# Designing an antibody Fv against the anti-sigma F factor antagonist

The target is the anti-sigma F factor antagonist of Bacillota, a regulator of sporulation. The binder is an antibody Fv, with its heavy and light chains each numbered sequentially. All structures here are computer models, and the outcomes are predictions drawn from them, not measurements.

Target sequence: MLLETEKVDNSLIVKIKGELDLLTAETFRNLVERAITAEKAQHLILDLEHVDFIDSSGLGVILGRYRRIREQGGNMAIVGVKPHVKRVLELAGILGIVKVYHQTEQALQEVN

Starting design: VH: QVQLQQSDAELVKPGASVKISCKASGYDFIYFYMHWVKQKPEQGLEWIGYILPYRDETKYNEKFKGKATLTADKSSSTAYMQLNSLTSEDSAVYFCKMELTQYWGQGTTLTVSS VL: DIVMTQSQKFMSTSLGNRVSVTCKASQNVDELLAWFQQKPGQSPKTLIYSADVRFSGVPDRFTGSGSGTDFTLTINNVQSEDLAEYFCQQGYNGLYTFGGGTKLEIK

The predicted pose of the binder on its target:
């Protein structure tokens, strides 16, 4: 799993490459938390364009980041999901909690 | 809509084998773990194992290694569980369960009787 | 193996009341806990995953809480259709175990 970050204004954009599952969930949680803290970001955008698979452990960590951001008064969005990943998010009930957009620019506008 | 349809109830003799099917519809079959669960009347639930067709991954509860074999047919979106060397202790209802959803199969009752 | 204990095998309540079903893990399972409902003669239905996330279509009166070793399913404003057995399940490290179940009865 590879993770890249970019800060735009008060938003941290996190790009993930690989799989978000039982094996990678804890590493993802730790890296994102460090990046939020180091950049003092208020908002979080997860770019899942290069994520091929998510399981319940991965969803749990995504939701954990959502709760963490909401506790500090920020907003969170997801961008770039592949169709089968979007179906997973839909069936797991995530789409009613975290908003999903096609493009990063739209997500940046919506979290502010 | 998601649906999991299991094969019909089985009545078999000790020592036989049985293969239970779980046909999935309404979603992209390969991207979800399919679990198998054993339930005996008035007893708890036991996890048997899962199969993830996306990467041909199986994992078993140690208690069921050698007893159960999990396979999947991607083209028919069907998961299978074979149970070997059946004894009366294998008499139970067996469920398939789709990870990350509410959906369970309707259950397959297996009766092992001499 | 991680043992999941539901110390209450039976609970009785009245319509409209609030009930809490507890589940304790023998070791830390983080938030990797699901709750499911099984009505008499039916297959189970998963209500909650990741300790506190309801699936779409699960009534708001069902809430999950806890992390680590102690977990609770709370049913507010109990309805007649909530008569069922409730089970917890952990999935820590890709190994799964169930609680013994709690049967909810309505007086």
């Amino acid at each position: 799993m590879l993770l890249e970050t970019e800060k735009v204004d008060n938003s941290l954009i996190v790009k993930i490459k690989g799989e978000l599952d039982l094996l990678t969930a804890e590493t993802f949680r730790n890296l994102v938390e460090r990046a939020i803290t180091a950049e003092k970001a208020q908002h979080l955008i997860l770019d899942l364009e290069h994520v091929d698979f998510i399981d319940s452990s991965g969803l749990g960590v995504i939701l954990g980041r959502y709760r963490r951001i909401r506790e500090q008064g920020g907003n969170m969005a997801i961008v770039g999901v592949k169709p089968h990943v979007k179906r997973v998010l839909e069936l797991a009930g995530i789409l009613g909690i975290v908003k999903v957009y096609h493009q990063t620019e739209q997500a940046l506008q919506e979290v502010n | 809509q998601v649906q999991l349809q299991q094969s019909d109830a089985e009545l078999v003799k000790p020592g036989a084998s049985v293969k239970i099917s779980c046909k999935a519809s309404g979603y992209d079959f390969i991207y979800f773990y399919m679990h198998w669960v054993k339930q005996k009347p008035e007893q708890g639930l036991e996890w048997i194992g899962y199969i993830l067709p996306y990467r041909d991954e199986t994992k078993y509860n140690e208690k069921f290694k050698g007893k159960a074999t999990l396979t999947a047919d991607k083209s028919s979106s069907t998961a299978y569980m074979q149970l070997n060397s059946l004894t009366s202790e294998d008499s139970a209802v067996y469920f398939c369960k789709m990870e990350l959803t509410q959906y369970w199969g309707q259950g397959t009752t297996l009766t092992v009787s001499s | 193996d991680i043992v999941m204990t539901q110390s209450q095998k039976f609970m009785s309540t009245s319509l409209g009341n609030r009930v809490s079903v507890t589940c304790k893990a023998s070791q830390n399972v983080d938030e990797l806990l699901a709750w499911f409902q099984q009505k008499p003669g039916q297959s189970p239905k998963t209500l909650i995953y990741s300790a506190d996330v309801r699936f779409s279509g699960v009534p708001d009166r069902f809430t999950g809480s806890g992390s680590g070793t102690d977990f609770t399913l709370t049913i507010n404003n109990v309805q007649s259709e909530d008569l069922a057995e409730y089970f917890c399940q952990q999935g820590y490290n890709g190994l799964y175990t169930f609680g013994g179940g709690t049967k909810l009865e309505i007086k």

The site on the target combines acidic loop residues (E19, D21, D55), an exposed F53, and helices that present nonpolar side chains (L59, L63, V88, L91, I97) near R67 and R87. Each step applies several swaps to the parent sequence, meaning the best design so far.

## Heavy F32N/Y54S, light N93D

Heavy F32 rests on target V88 and L91, heavy Y54 hydrogen-bonds to target E19 and covers target F53, and light N93 grazes target L22. These swaps appear to impair predicted binding severely, so the parent sequence stays. The variant cannot be placed reliably, perhaps because two small polar residues cannot replace the aromatic surface.

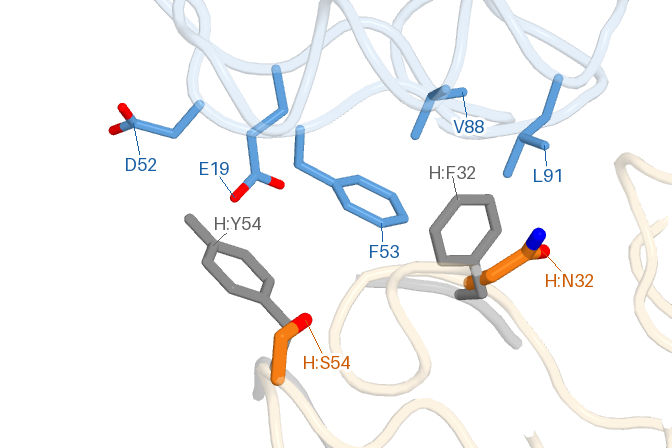
Heavy F32N/Y54S near target E19, F53, V88 and L91, with old side chains gray, new ones orange and target residues blue. Dashes in these pictures mark polar contacts in a single prediction; the text goes by what most predictions agree on, which may be fewer bonds.

## Light L32F/V53F/N93W

Light L32 has no lasting contact, light V53 meets target L63, and light N93 grazes target L22. The variant's predicted affinity increases, and it becomes the parent sequence.

Light F32 reaches target S57, light F53 spreads over target L63, G93, I94 and I97, and light W93 lies against target L22 and E26. Light D30 also gains a salt bridge to target R29. The larger rings probably bury more nonpolar surface, though their individual shares are unknown.

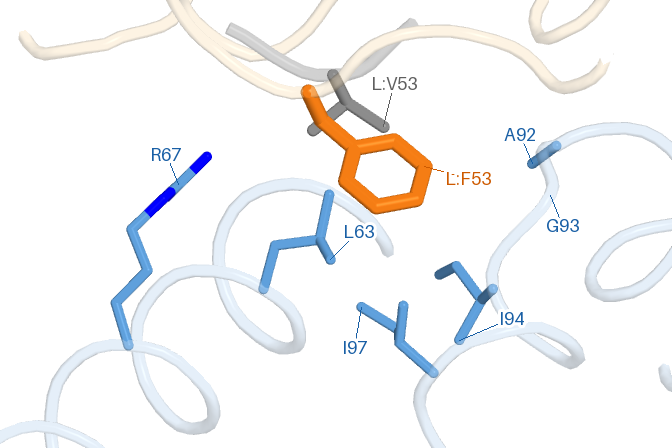
Light V53F near target L63, G93, I94 and I97.

## Heavy L100S, light F55Y/G94M

Heavy L100 sits against target D55, S56 and L59, light F55 contacts target A92, and light G94 skims target L22. With these swaps, binding should strengthen, and all three carry forward.

Light Y55 still meets target A92, while heavy S100 and light M94 make only faint contacts. Heavy E99 loses a hydrogen bond to the target S56 backbone. The contacts do not explain the gain.

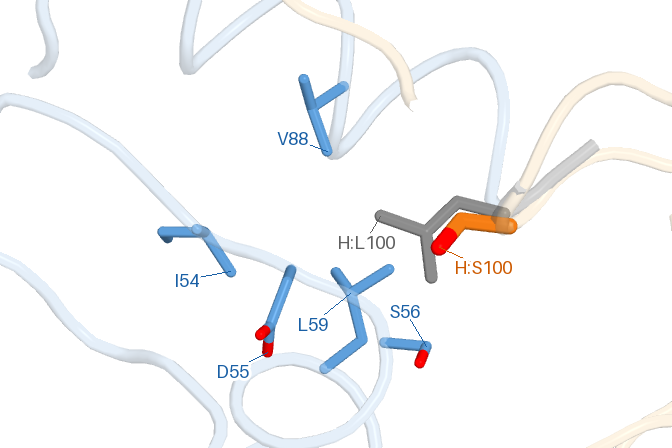
Heavy L100S near target D55, S56 and L59.

## Heavy Y27H/L52D, light F53W

Heavy Y27 brushes target R87 and L91, heavy L52 leans on target F53, and light F53 covers target L63, G93 and I97. Predicted binding deteriorates sharply versus the parent sequence, which is kept. No dependable complex emerges. Aspartate is a poor partner for a phenyl ring, and tryptophan may be too bulky for its patch.

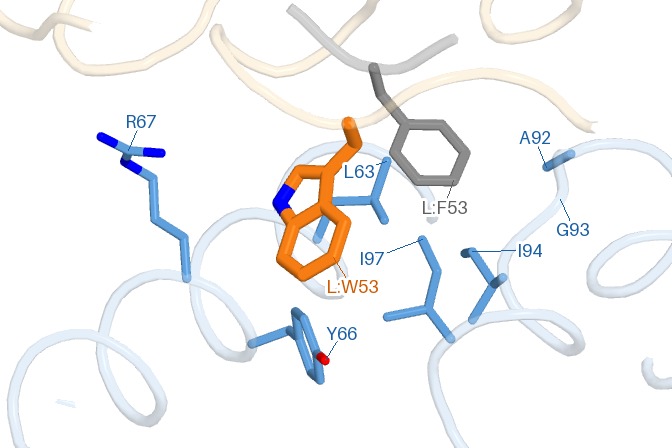
Light F53W near target L63, G93 and I97.

## Heavy R55Y/M98F, light S50I

Heavy R55 forms salt bridges with target E19 and D21, heavy M98 skims target L91, and light S50 hydrogen-bonds to target R67 through both backbone and side chain. The swaps appear to impair modelled binding greatly and are dropped.

Heavy Y55 turns to target F53, light I50 meets target G60, and heavy F98 finds no steady partner. The new nonpolar contacts probably cannot repay the lost salt bridges and hydrogen bonds.

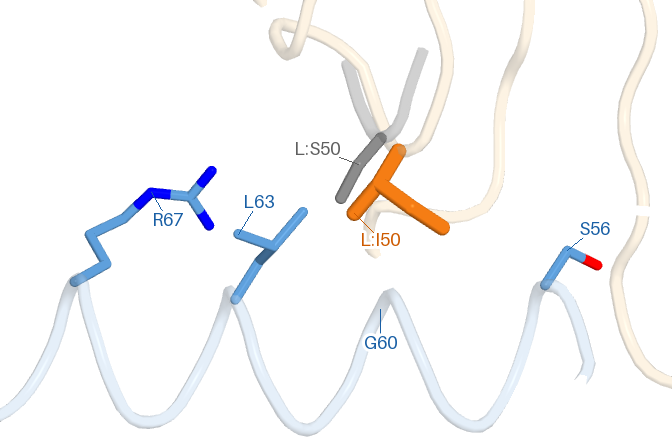
Light S50I near target G60, L63 and R67.

## Heavy F32L/Y54N, light F32I

Heavy F32 contacts target R87, V88 and L91, heavy Y54 covers target F53, and light F32 meets target S57. The variant's predicted affinity decreases steeply, leaving the parent sequence in place.

Heavy L32 holds only target V88, heavy N54 disengages, and light I32 just grazes target S57. The heavy R55 salt bridge to target D21 and the light S50 bonds to target R67 also vanish. Removing three rings likely loosens the whole fit.

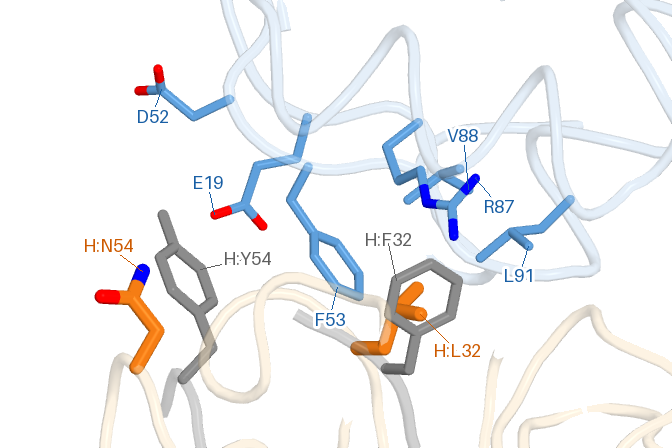
Heavy F32L/Y54N near target F53, R87, V88 and L91.

## Heavy Y33P, light F53L/Y55L

Heavy Y33 contacts target F53 and D55, light F53 covers target L63, G93 and I97, and light Y55 meets target A92. When these swaps are applied, binding should weaken, so none is kept.

Heavy P33 has no lasting contact, light L53 gives up target G93, and light L55 scarcely reaches target A92. Leucine may cover this patch less well than a ring, and proline may strain the heavy loop.

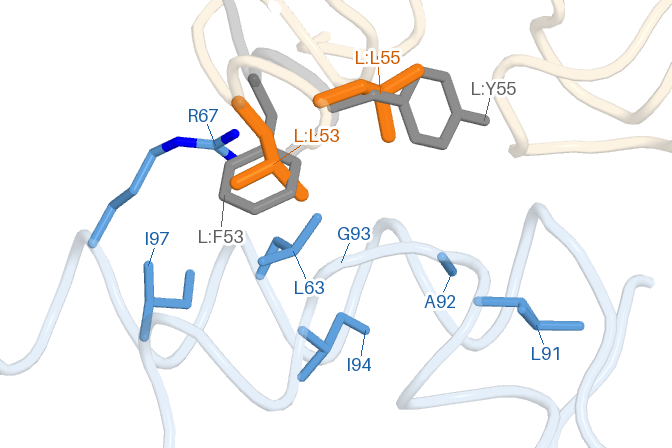
Light F53L/Y55L near target L63, A92, G93 and I97.

## Heavy Y33A, light G91F/M94G

Heavy Y33 contacts target F53 and D55, light G91 has no steady partner, and light M94 brushes target D55 and S56. Predicted binding improves over the parent sequence, and the variant takes its place.

Heavy A33 is out of contact, while light F91 and the restored light G94 touch the target only lightly. Elsewhere, heavy Y27 settles on target L91 and light E31 on target R67, while light Y49 leaves target A92. The benefit may come from a subtle reseating of the Fv. The heavy Y33 ring is apparently dispensable, so its removal alone is unlikely to explain the previous step.

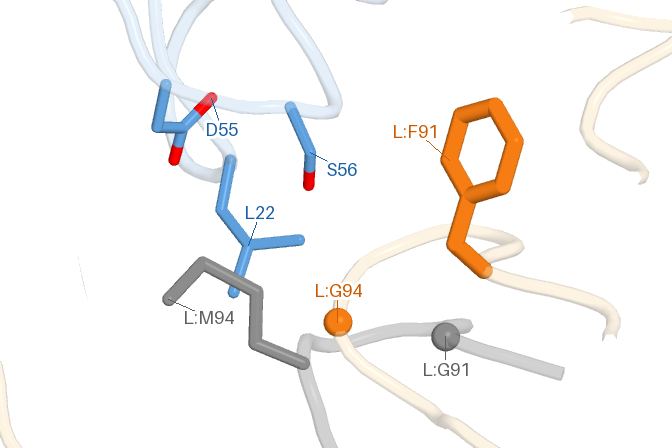
Light G91F/M94G near target L22, D55 and S56.

## Heavy Y54L, light S50I/F53Y

Heavy Y54 hydrogen-bonds to target E19 and covers target F53. Light S50 touches target L63 and bonds to target R67, and light F53 spans target L63, Y66, R67 and I97. The swaps appear to impair predicted binding and are not carried forward.

Heavy L54 keeps only target F53. Light I50 adds target G60 and keeps the backbone bond to target R67, but cannot form the side-chain one. Light Y53 loses target Y66 and R67. The two missing hydroxyl bonds plausibly contribute.

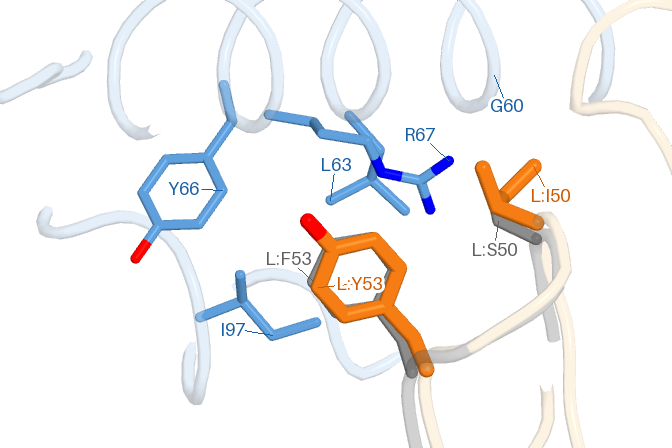
Light S50I/F53Y near target G60, L63, Y66, R67 and I97.

## Heavy R55L, light F32T/F53W

Heavy R55 pairs with target E19 and D21, light F32 rests on target G60, and light F53 spans target L63, Y66, R67 and I97. The variant's predicted affinity falls far below that of the parent sequence, which stays. Modelling yields no trustworthy arrangement. Losing the positive charge and enlarging light F53 are both suspects, as each also occurs in an earlier large loss.

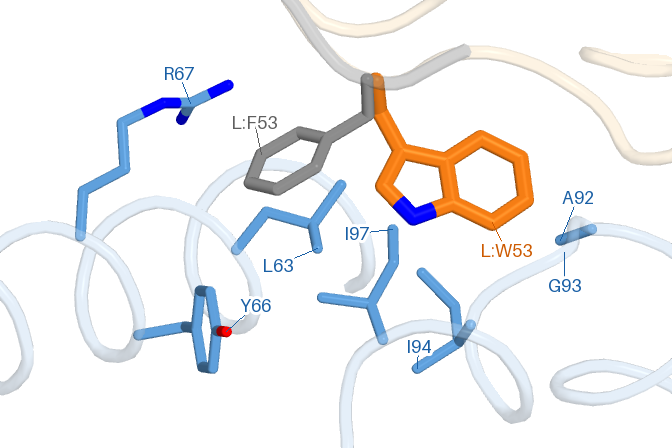
Light F53W near target L63, Y66, R67 and I97, with the variant laid onto the parent's pose.

## Light W93G/L95Q/Y96W

Light W93 contacts target L22, A25, E26, S57 and V61, light L95 has no steady partner, and light Y96 hydrogen-bonds to target S56. With these swaps, binding should persist about unchanged, and the parent sequence is retained.

Light G93 only skims target L22, and light Q95 and W96 make no lasting contact. Heavy E99 gains a hydrogen bond to target S56 but sits near the like-charged target D55. The broad footprint of light W93 seems to matter less than its size suggests.

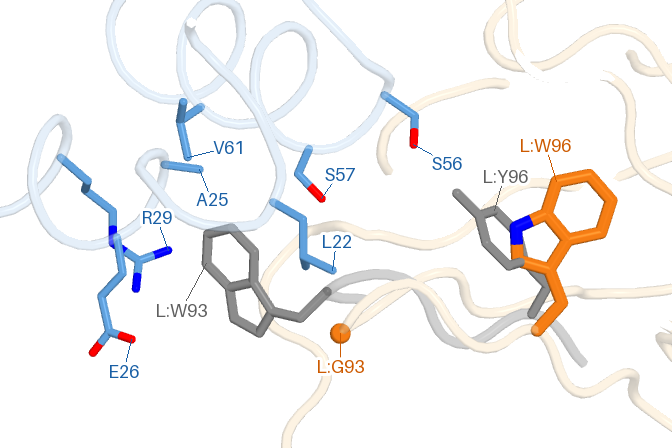
Light W93G/Y96W near target L22, E26, S56 and V61.

## Heavy G26E/F32V, light S50D

The heavy G26 backbone bonds to target R87, heavy F32 rests on target V88 and L91, and light S50 touches target L63 and bonds to target R67. Predicted binding deteriorates versus the parent sequence, so the swaps are dropped.

Heavy E26 and light D50 form salt bridges with target R87 and R67, respectively. However, heavy V32 only grazes target V88, and light F53 slips off target Y66 and R67. Exposed salt bridges often add little, and here they probably fail to offset the lost packing.

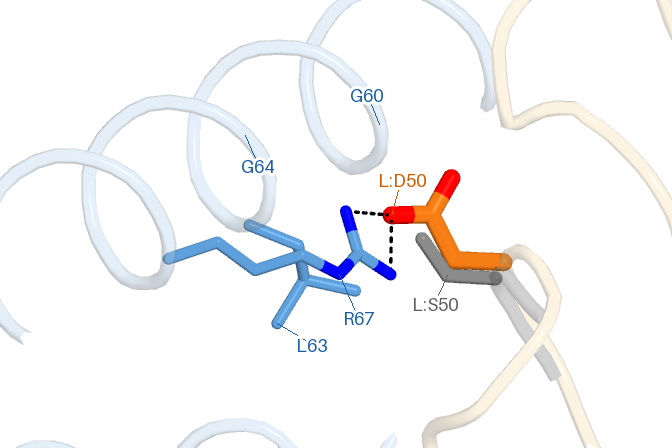
Light S50D near target L63 and R67.

## Heavy L52V/Y54H, light Y55K

Heavy L52 and Y54 both contact target F53, heavy Y54 also bonds to target E19, and light Y55 meets target A92. These swaps appear to impair predicted binding severely, and the parent sequence stands.

Heavy V52 still reaches target F53, but heavy H54 disengages and light K55 only brushes target L91. Histidine seems unable to stand in for tyrosine, and lysine likely suits the nonpolar patch poorly.

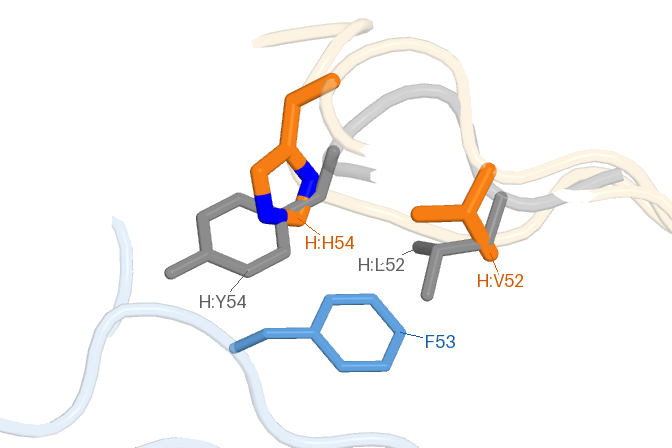
Heavy L52V/Y54H near target F53, with the old binder laid onto the new pose.

## Heavy G26Q/Y31N/E99Y

Heavy G26 bonds through its backbone to target R87, heavy Y31 leans on target H84, and heavy E99 contacts target S56 and bonds to its backbone. The variant's predicted affinity drops sharply, and it is set aside. With no reliable model of the complex, the cause is uncertain. A lost ring at target H84 or crowding at target S56 could contribute.

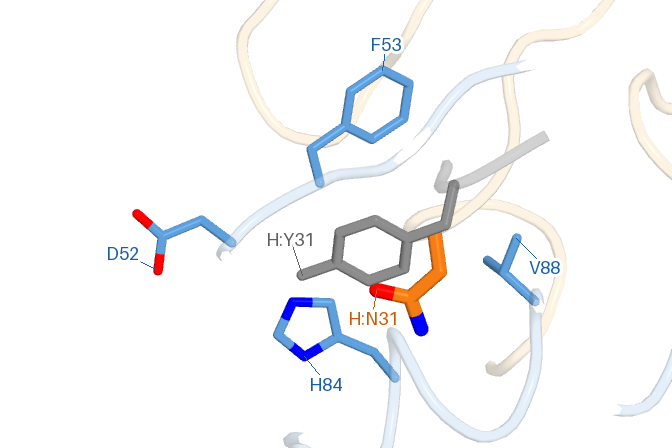
Heavy Y31N near target F53, H84 and V88.

## Heavy G26L, light F32T/Y96T

The heavy G26 backbone bonds to target R87, light F32 rests on target G60, and light Y96 bonds to target S56. When these swaps are applied, binding should stay about the same, so the parent sequence remains.

Heavy L26 lies against target R87 and L91, while neither threonine keeps a steady contact. The leucine may compensate, or the lost contacts may be minor. Light F32T thus looks an unlikely cause of the earlier loss alongside heavy R55L.

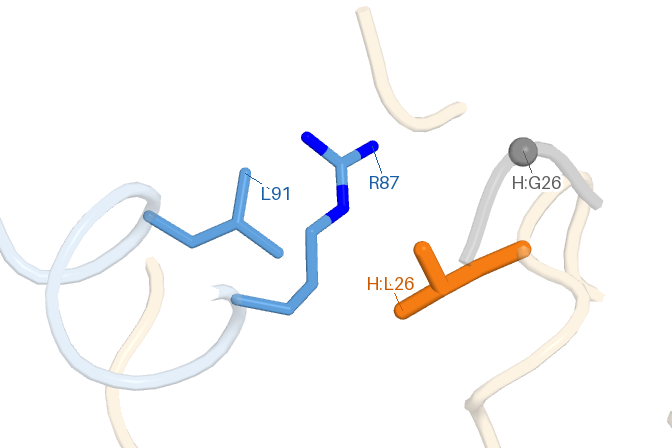
Heavy G26L near target R87 and L91.

## Heavy Y54F/S100G, light G94P

Heavy Y54 bonds to target E19 and covers target F53. Heavy S100 skims target S56, L59, L91 and A92, and light G94 skims target L22 and S57. Predicted binding deteriorates greatly versus the parent sequence, which is kept.

Heavy F54 retains target F53 but loses target E19. Heavy G100 stays in faint contact, light P94 has none, and light S50 loses a bond to target R67. The missing tyrosine hydroxyl may matter, although glycine and proline could also disturb their loops.

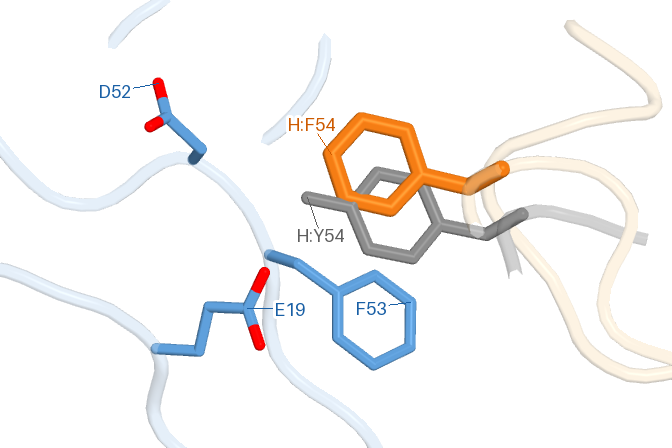
Heavy Y54F near target E19, D52 and F53.

## The best design and what the target wants

The best design is the heavy Y33A, light G91F/M94G variant, with a confidently modelled interface and predicted binding far better than at the start. In total it carries heavy Y33A/L100S and light L32F/V53F/F55Y/G91F/N93W.

Final design: VH: QVQLQQSDAELVKPGASVKISCKASGYDFIYFAMHWVKQKPEQGLEWIGYILPYRDETKYNEKFKGKATLTADKSSSTAYMQLNSLTSEDSAVYFCKMESTQYWGQGTTLTVSS VL: DIVMTQSQKFMSTSLGNRVSVTCKASQNVDEFLAWFQQKPGQSPKTLIYSADFRYSGVPDRFTGSGSGTDFTLTINNVQSEDLAEYFCQQFYWGLYTFGGGTKLEIK

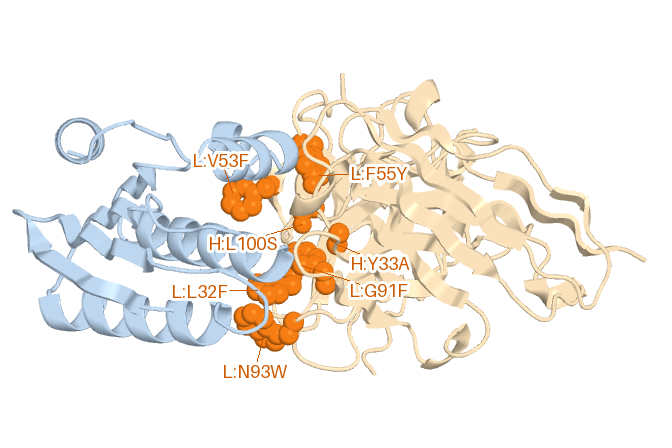
The final complex, with the target pale blue, the binder pale orange and side chains that differ from the start as orange spheres.

Because swaps come in groups, the preferences at single positions are inferences. On the heavy chain, the predictions favor R55 against target E19 and D21, Y54 with both its ring and its hydroxyl, nonpolar L52 on target F53, and F32 over target V88 and L91. On the light chain, they favor F53 across target L63, Y66 and I97, an aromatic at position 55 beside target A92, and a small, hydrogen-bonding S50 at target R67.

Small residues are accepted at heavy 33 and 100, and light 32, 93 and 96 appear tolerant of change. The predictions argue against removing the heavy R55 charge, shrinking heavy F32, replacing heavy Y54, putting tryptophan at light 53, or trading aromatic packing for exposed salt bridges.